# Fitting a helical minibinder to the C1q domain of adipolin

The surface in question is a stretch of β-sheet, bordered by loops, on the C1q domain of adipolin from Xenopus tropicalis. It mixes greasy phenylalanine, methionine and isoleucine side chains with polar histidine, threonine and glutamine. The binder has 63 residues, with two helices and a loop at its N-terminus.

Target sequence: YRRVDEGFHCRLKGQVIVDKKTLVELQNFQMPTAKGSFLRGSGLNLATGRFTASVPGIYQFSAHVHIDHSEIKSKAQLRPRDNVRVLICIESMCHRYTSLEVIAGLESNSKIFTVHVQGLLQLQVGQYTSIFVDNSAGAPITVQNGSDFMGILMGL

Starting binder: DYEEFDSAEEFLDHAIQYYKDELREASRKAREPGEDAEFYRQEEVAYRESIATLKASRRLLRR

A model of the two together, with the target as the first chain:
Amino acid sequence: YRRVDEGFHCRLKGQVIVDKKTLVELQNFQMPTAKGSFLRGSGLNLATGRFTASVPGIYQFSAHVHIDHSEIKSKAQLRPRDNVRVLICIESMCHRYTSLEVIAGLESNSKIFTVHVQGLLQLQVGQYTSIFVDNSAGAPITVQNGSDFMGILMGL
Amino acid sequence: DYEEFDSAEEFLDHAIQYYKDELREASRKAREPGEDAEFYRQEEVAYRESIATLKASRRLLRR
């Protein structure tokens, strides 16, 4: 009878400022303080926000990233094509085949909104995943605390 | 500290319940008067999507 050795769920500890035109790796997570807090295995590093696979296989990842762009006040800082990209990347490689990606327009969304990234990634032993947020706007945006990151080994 | 799960299905059951609880809270806040109602409506959509995806993954594991 097989036990699940790899599974985690964590929440961003505080706010993260993503400066104008900057790509940032989300760091400094904490365990959820209420019910549903779970961690299995030793792969999650809360300080770095990185989950390292100790078992090769197909992993499902999910993130809910809460974006606040209410501080953007002018058209010079926010153009219609400006967006936020939220990615879950293997080994900090945010390419088509090494990441999960969702792109959300800033102007077309409310001032505070949630980006949900989910999917499957194949990992080798020792590879890690982490969340990146890429802000294309001309002013900072904020990732709110309570944004979360979850992963689970699905199979071989 | 953390519950040990015997299977990926058991872990998914826990995750599904966690997001169901988050959905319930977001739904409650979305109906309260206030400036933040649209944010909570967007959270509702995100959590429903997460729940649906996790349930689909659970069905794959049951095969």

Every structure here is a prediction, and every outcome is computed rather than measured. Each step alters the template, meaning the best design so far. Target residues are always marked as such; all others are the binder's.

## 1. What do S7T, F39Y, E43N and L60I do?

Result: The set is predicted to be strongly beneficial and becomes the template.

The starting binder cannot be placed reliably, but now helix 2 settles onto the target. Y39 rests against target I112 and F113, and its new hydroxyl hydrogen-bonds to target H66. N43, an amide replacing an acid, bonds to target T114. I60 meets target M154, while T7 in the loop only grazes the surface. No single change can claim the gain.

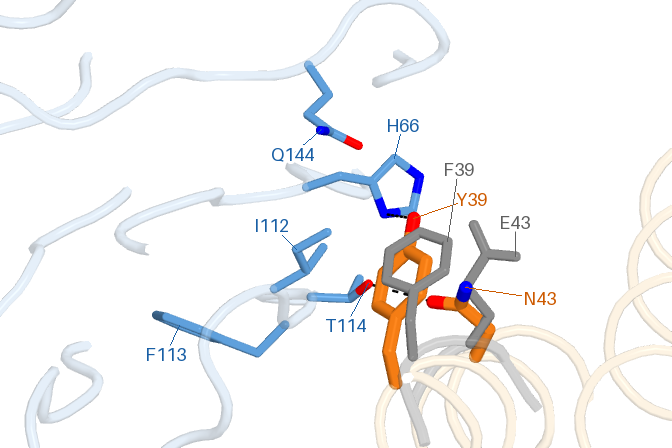
F39Y and E43N near target H66, I112, F113 and T114, with old side chains gray, new ones orange and target residues blue. Here and below, any dashes link polar atoms that lie close in one sampled model; some don't hold up in repeat predictions, and the text doesn't count them.

## 2. How do A8G, H14Y, E49Q and S57A fare?

Result: They are predicted to be neutral, so the template stays.

In helix 1, Y14 trades histidine's bond to the target K35 backbone for bonds to target H9 and S37, and G8 brushes target V4. In helix 2, Q49 still bonds to target H116 and A57 still touches target M154. The binder shifts and Y19 loses its bond to target H9, so gains and losses may cancel.

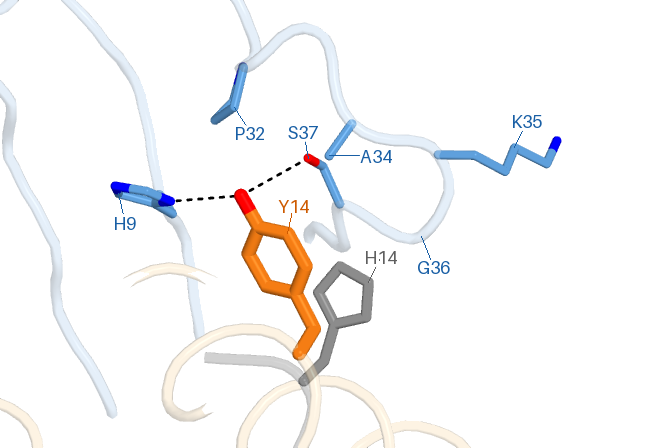
H14Y beside target H9, K35, G36 and S37.

## 3. What happens with F11S and E35Y?

Result: The pair is predicted to be strongly deleterious and is dropped.

F11, in helix 1, nestles against target F38, M150 and I152. After the changes, the binder has no dependable placement. Loop residue E35 has no lasting contact to lose, so the likelier cause is that a small, polar serine cannot cover this hydrophobic patch.

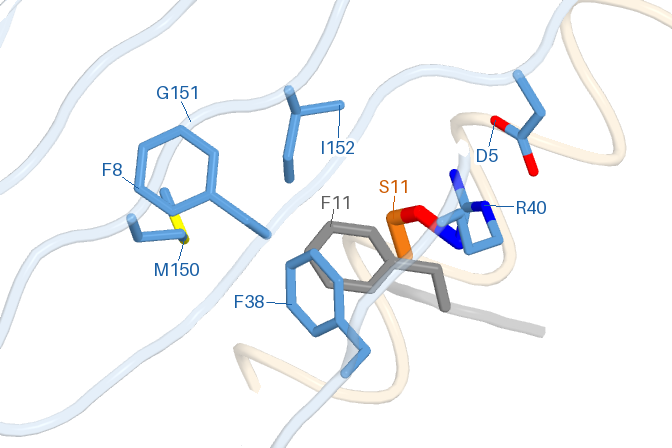
F11S facing target F38, M150 and I152.

## 4. Where do Y2V, H14Y, Y18Q and S57T lead?

Result: This combination is predicted to be deleterious and is not kept.

V2 retains contact with target L39, Y14 bonds to target H9, and T57 adds a bond to target Q60. Q18 still lies against target H9, but without an aromatic ring. Losing that ring may matter, as may the lost bond between Y19 and target H9, but the contacts single out no cause.

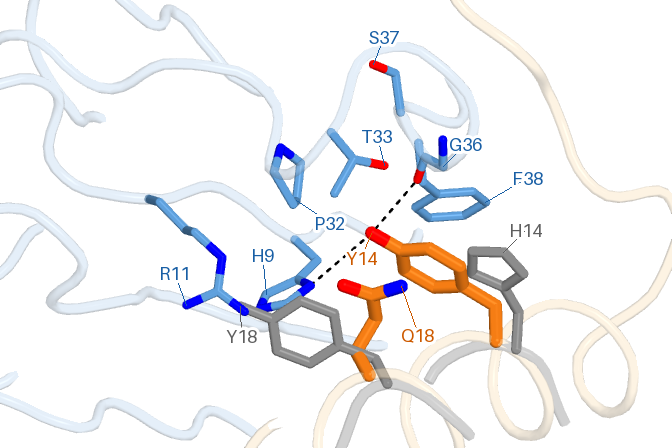
H14Y and Y18Q around target H9, P32, G36 and F38.

## 5. What is the effect of E3Q, D6E and A46L?

Result: These changes are predicted to be beneficial, and all three enter the template.

In helix 2, A46 reaches only target H116, whereas the longer leucine spans target T114 and H116. Q42 also settles against target T114. In the loop, Q3 gives up a backbone bond to target L39, and E6 stays peripheral. Fuller packing on the sheet is a plausible explanation, though A46L is not tested alone.

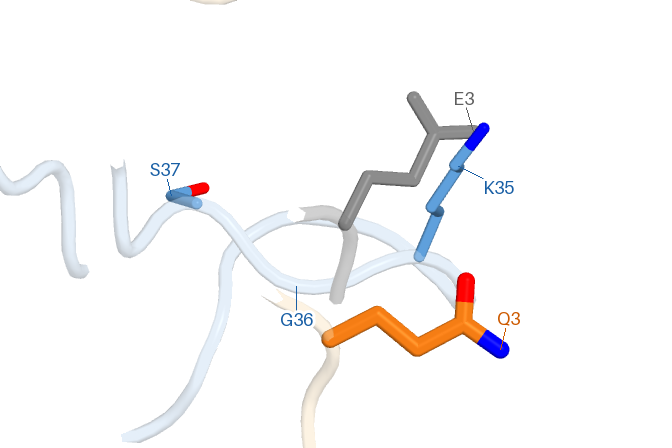
E3Q next to target K35, G36 and S37.

## 6. What follows from E9A, S57A and L61V?

Result: The trio is predicted to be deleterious and is set aside.

Near the end of helix 2, A57 lacks the hydroxyl that bonds to target Q60. The shorter V61 keeps target M154 but loses target R3. Position 9 makes no regular contact either way, so trimming the end of helix 2 seems the likelier cost.

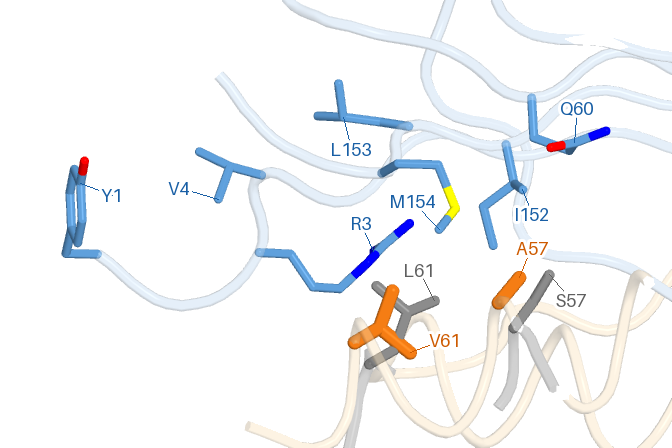
L61V and S57A near target R3, Q60 and M154.

## 7. How does the template respond to E6D and A15V?

Result: The pair is predicted to be slightly beneficial and is carried forward.

A15, in helix 1, only skims target M150, while the bulkier valine leans on target H9. D6 restores the original residue and makes no lasting contact. S50 gains a bond to target H116, but Y19 loses contact with target M150 and its bond to target H9, a trade that may explain the small margin.

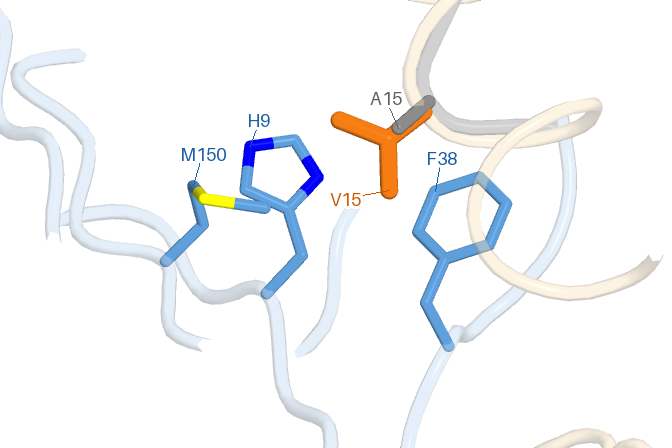
A15V with target H9, F38 and M150.

## 8. What do H14Y, D36N and Q42N bring?

Result: Their effect is predicted to be neutral, and the template holds.

Where H14 hardly reaches target K35, tyrosine bonds to that backbone and to target H9. Loop residue N36 bonds to the target K111 backbone. However, N42, one carbon shorter than glutamine, lets go of target T114, perhaps offsetting these additions.

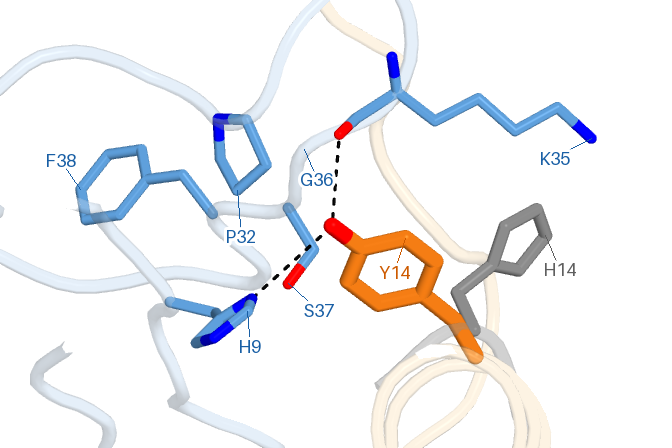
H14Y alongside target H9, K35 and G36.

## 9. What about A8G, H14W, A37Q and S57A?

Result: Together they are predicted to be deleterious, and none is retained.

W14 spreads over target H9, P32, K35 and S37, and the G8 backbone bonds to target D5. Q37 stays clear, while A57 loses the bond to target Q60. Glycine can also destabilize a helix, but A8G and S57A both appear in neutral step 2. That hints at tryptophan or Q37, although the template has since changed.

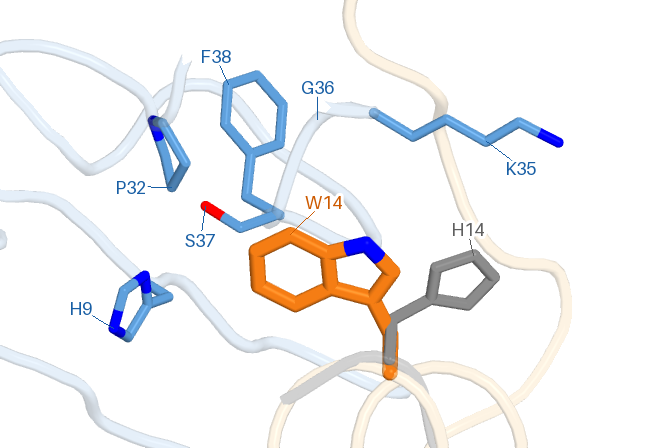
H14W among target H9, P32, K35 and S37.

## 10. How do F5I, V15M and I60A play out?

Result: This set is predicted to be neutral, leaving the template unchanged.

Loop residue I5 preserves contact with target F38 and adds a backbone bond to target R40. The longer M15 reaches target M150 as well as target H9, while A60 largely withdraws from target M154. Packing gained on one helix may balance packing lost on the other.

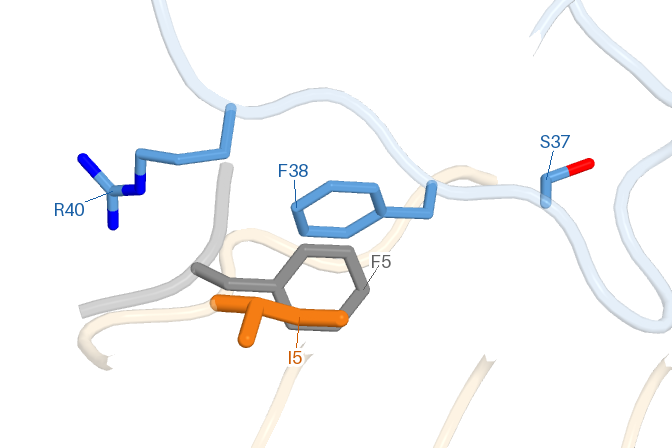
F5I beside target S37, F38 and R40.

## 11. What comes of D1G, H14Y and R41K?

Result: The outcome is predicted to be neutral, and the changes are not adopted.

Y14 bonds to the target K35 backbone and rests on target S37. G1 only brushes a target loop, and position 41 in helix 2 remains out of contact. Tyrosine at 14 again adds contacts without a predicted advantage for the design.

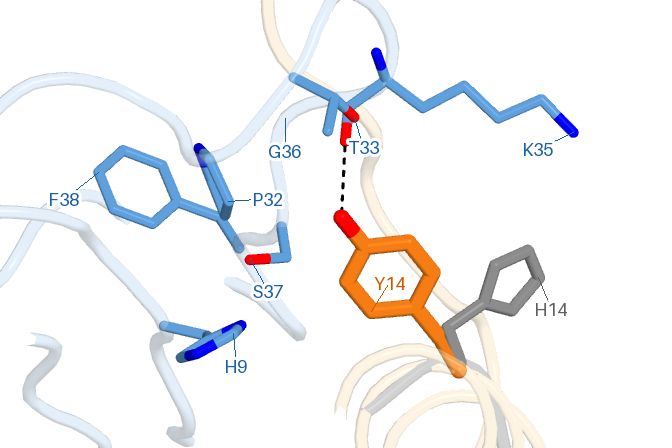
H14Y near target H9, K35 and S37.

## 12. What do Y39F and N43Q do?

Result: These changes are predicted to be deleterious and are discarded.

F39 still covers target I112 and F113 but has no hydroxyl for target H66. The longer Q43 bonds to target H66 and T114, yet Y47 and S50 lose their bonds to target H66 and H116, respectively. Even conservative swaps appear to unsettle the polar network along helix 2, though their individual effects cannot be separated.

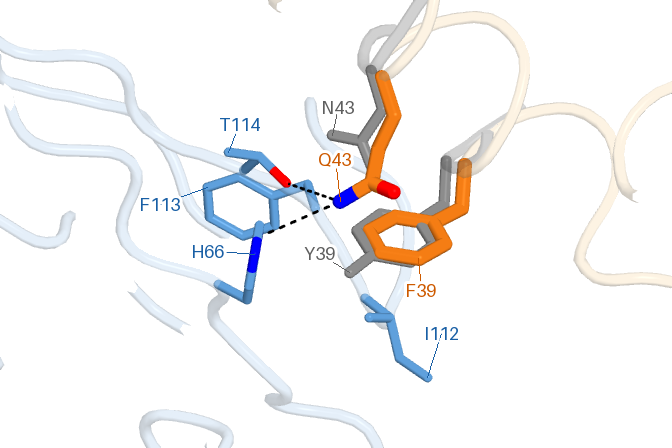
Y39F and N43Q with target H66, I112, F113 and T114.

## 13. How do E32Q and L46H compare with the template?

Result: They are predicted to be neutral and go no further.

Like leucine, H46 spans target T114 and H116. It also bonds to the target T114 backbone, while Q42 loses its hold there, so one bond seems simply to replace another. Loop position 32 stays off the interface.

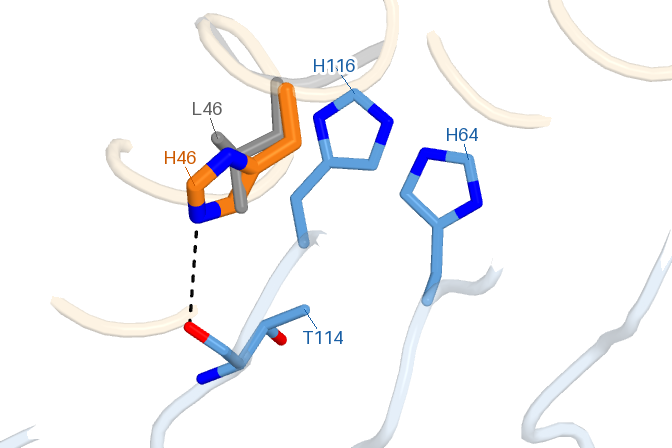
L46H by target H64, T114 and H116.

## 14. What happens with D1G, E9A and Y18F?

Result: The three are predicted to be neutral, so the template stands.

F18 keeps tyrosine's contacts with target H9 and P32 and adds target R11, suggesting that the hydroxyl is dispensable at this spot on helix 1. G1 merely grazes target M31, and position 9 remains unengaged.

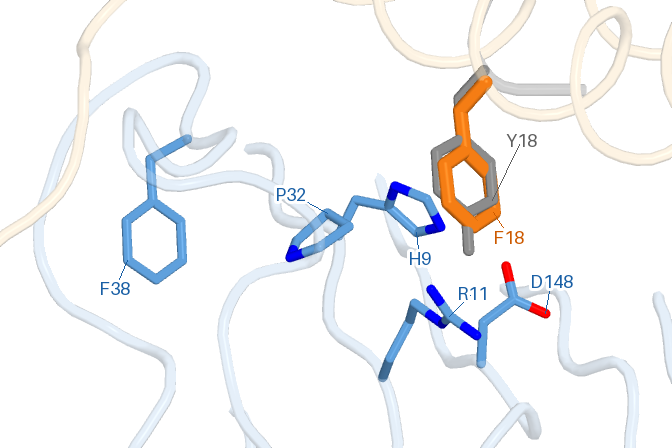
Y18F next to target H9, R11 and P32.

## 15. Where do Y2L and F5N take the design?

Result: This pair is predicted to be neutral and is left behind.

The binder shifts, with position 2 moving from target M31 to target V4, D5, R40 and G41. Polar N5 leaves target F38, and Q3 moves against it instead. The N-terminal loop appears to have several comparable arrangements.

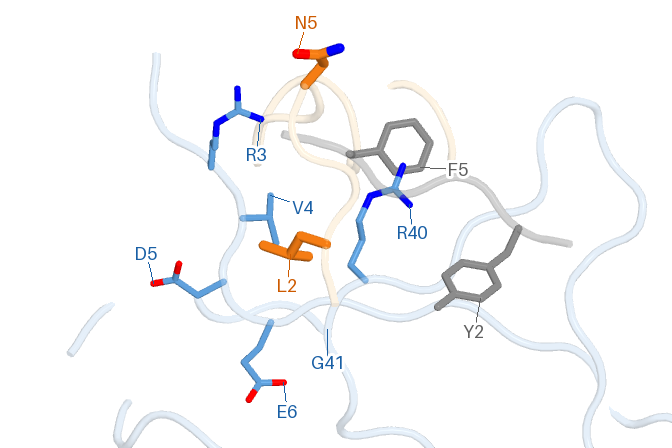
Y2L and F5N near target R3, V4, D5 and R40, with the old binder overlaid on the new pose.

## 16. What is the effect of D21E and S57L?

Result: It is predicted to be neutral, and neither change is kept.

L57 replaces serine's hydrogen bond to target Q60 with packing and still touches target M154, although I60 loses that contact. Extra nonpolar surface may compensate for the missing hydroxyl. Position 21 in helix 1 has no persistent partner with either acid.

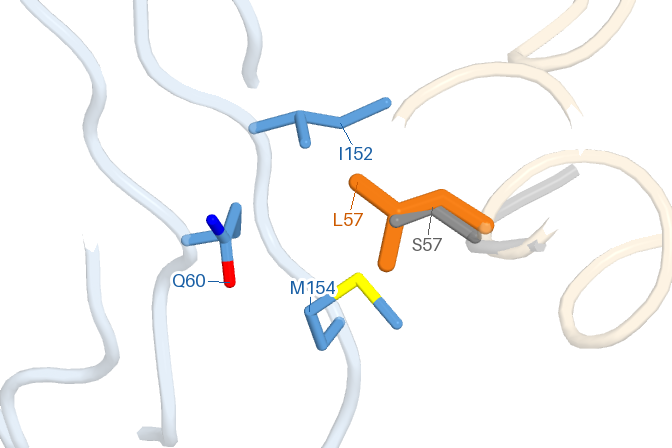
S57L facing target Q60, I152 and M154.

## 17. How do D21E, Y39N and L46H fare?

Result: The combination is predicted to be deleterious, so the template remains.

N39 still touches target I112 and F113 but no longer bonds to target H66. H46 again takes over from Q42 at target T114, and E21 stays clear. Since D21E and L46H each occur in neutral steps, losing tyrosine's ring and reach is the probable cause.

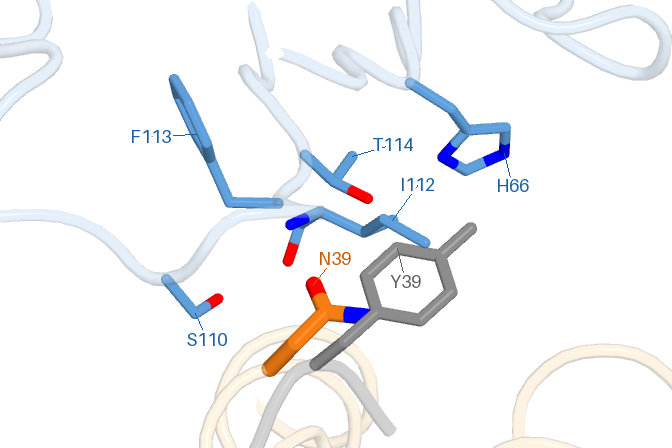
Y39N beside target H66, I112 and F113.

## What this target wants

The best design is the template from step 7, which is predicted to be far better than the start and has a confidently modelled interface. It carries E3Q, S7T, A15V, F39Y, E43N, A46L and L60I.

Final binder: DYQEFDTAEEFLDHVIQYYKDELREASRKAREPGEDAEYYRQNEVLYRESIATLKASRRILRR

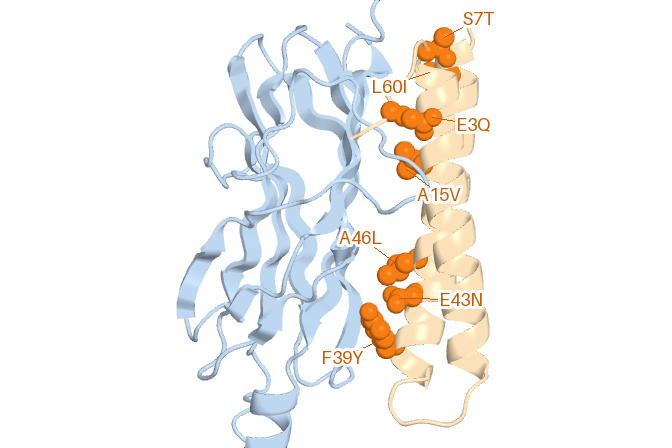
The final complex, with the target pale blue, the binder pale orange and side chains that differ from the start as orange spheres.

On helix 1, the predictions favor a large hydrophobic residue at 11, where phenylalanine covers target F38, M150 and I152. Nearby, target H9 is suited by valine or methionine at 15 and an aromatic ring at 18.

On helix 2, they favor tyrosine at 39, offering a ring to target I112 and F113 and a hydroxyl to target H66, with asparagine at 43 for target T114. Leucine or histidine fits at 46, while Y47 and S50 supply hydroxyls to the target's histidines. S57, I60 and L61 gather around target M154, with leucine also tolerated at 57.

Because the changes come in groups, these preferences are inferences. The predictions argue against a small polar residue at 11, disturbing the Y39 and N43 pair, or shrinking 57 and 61 together. Larger rings at 14 and reworking positions 1, 2 and 5 can add contacts, but bring no predicted gain in binding.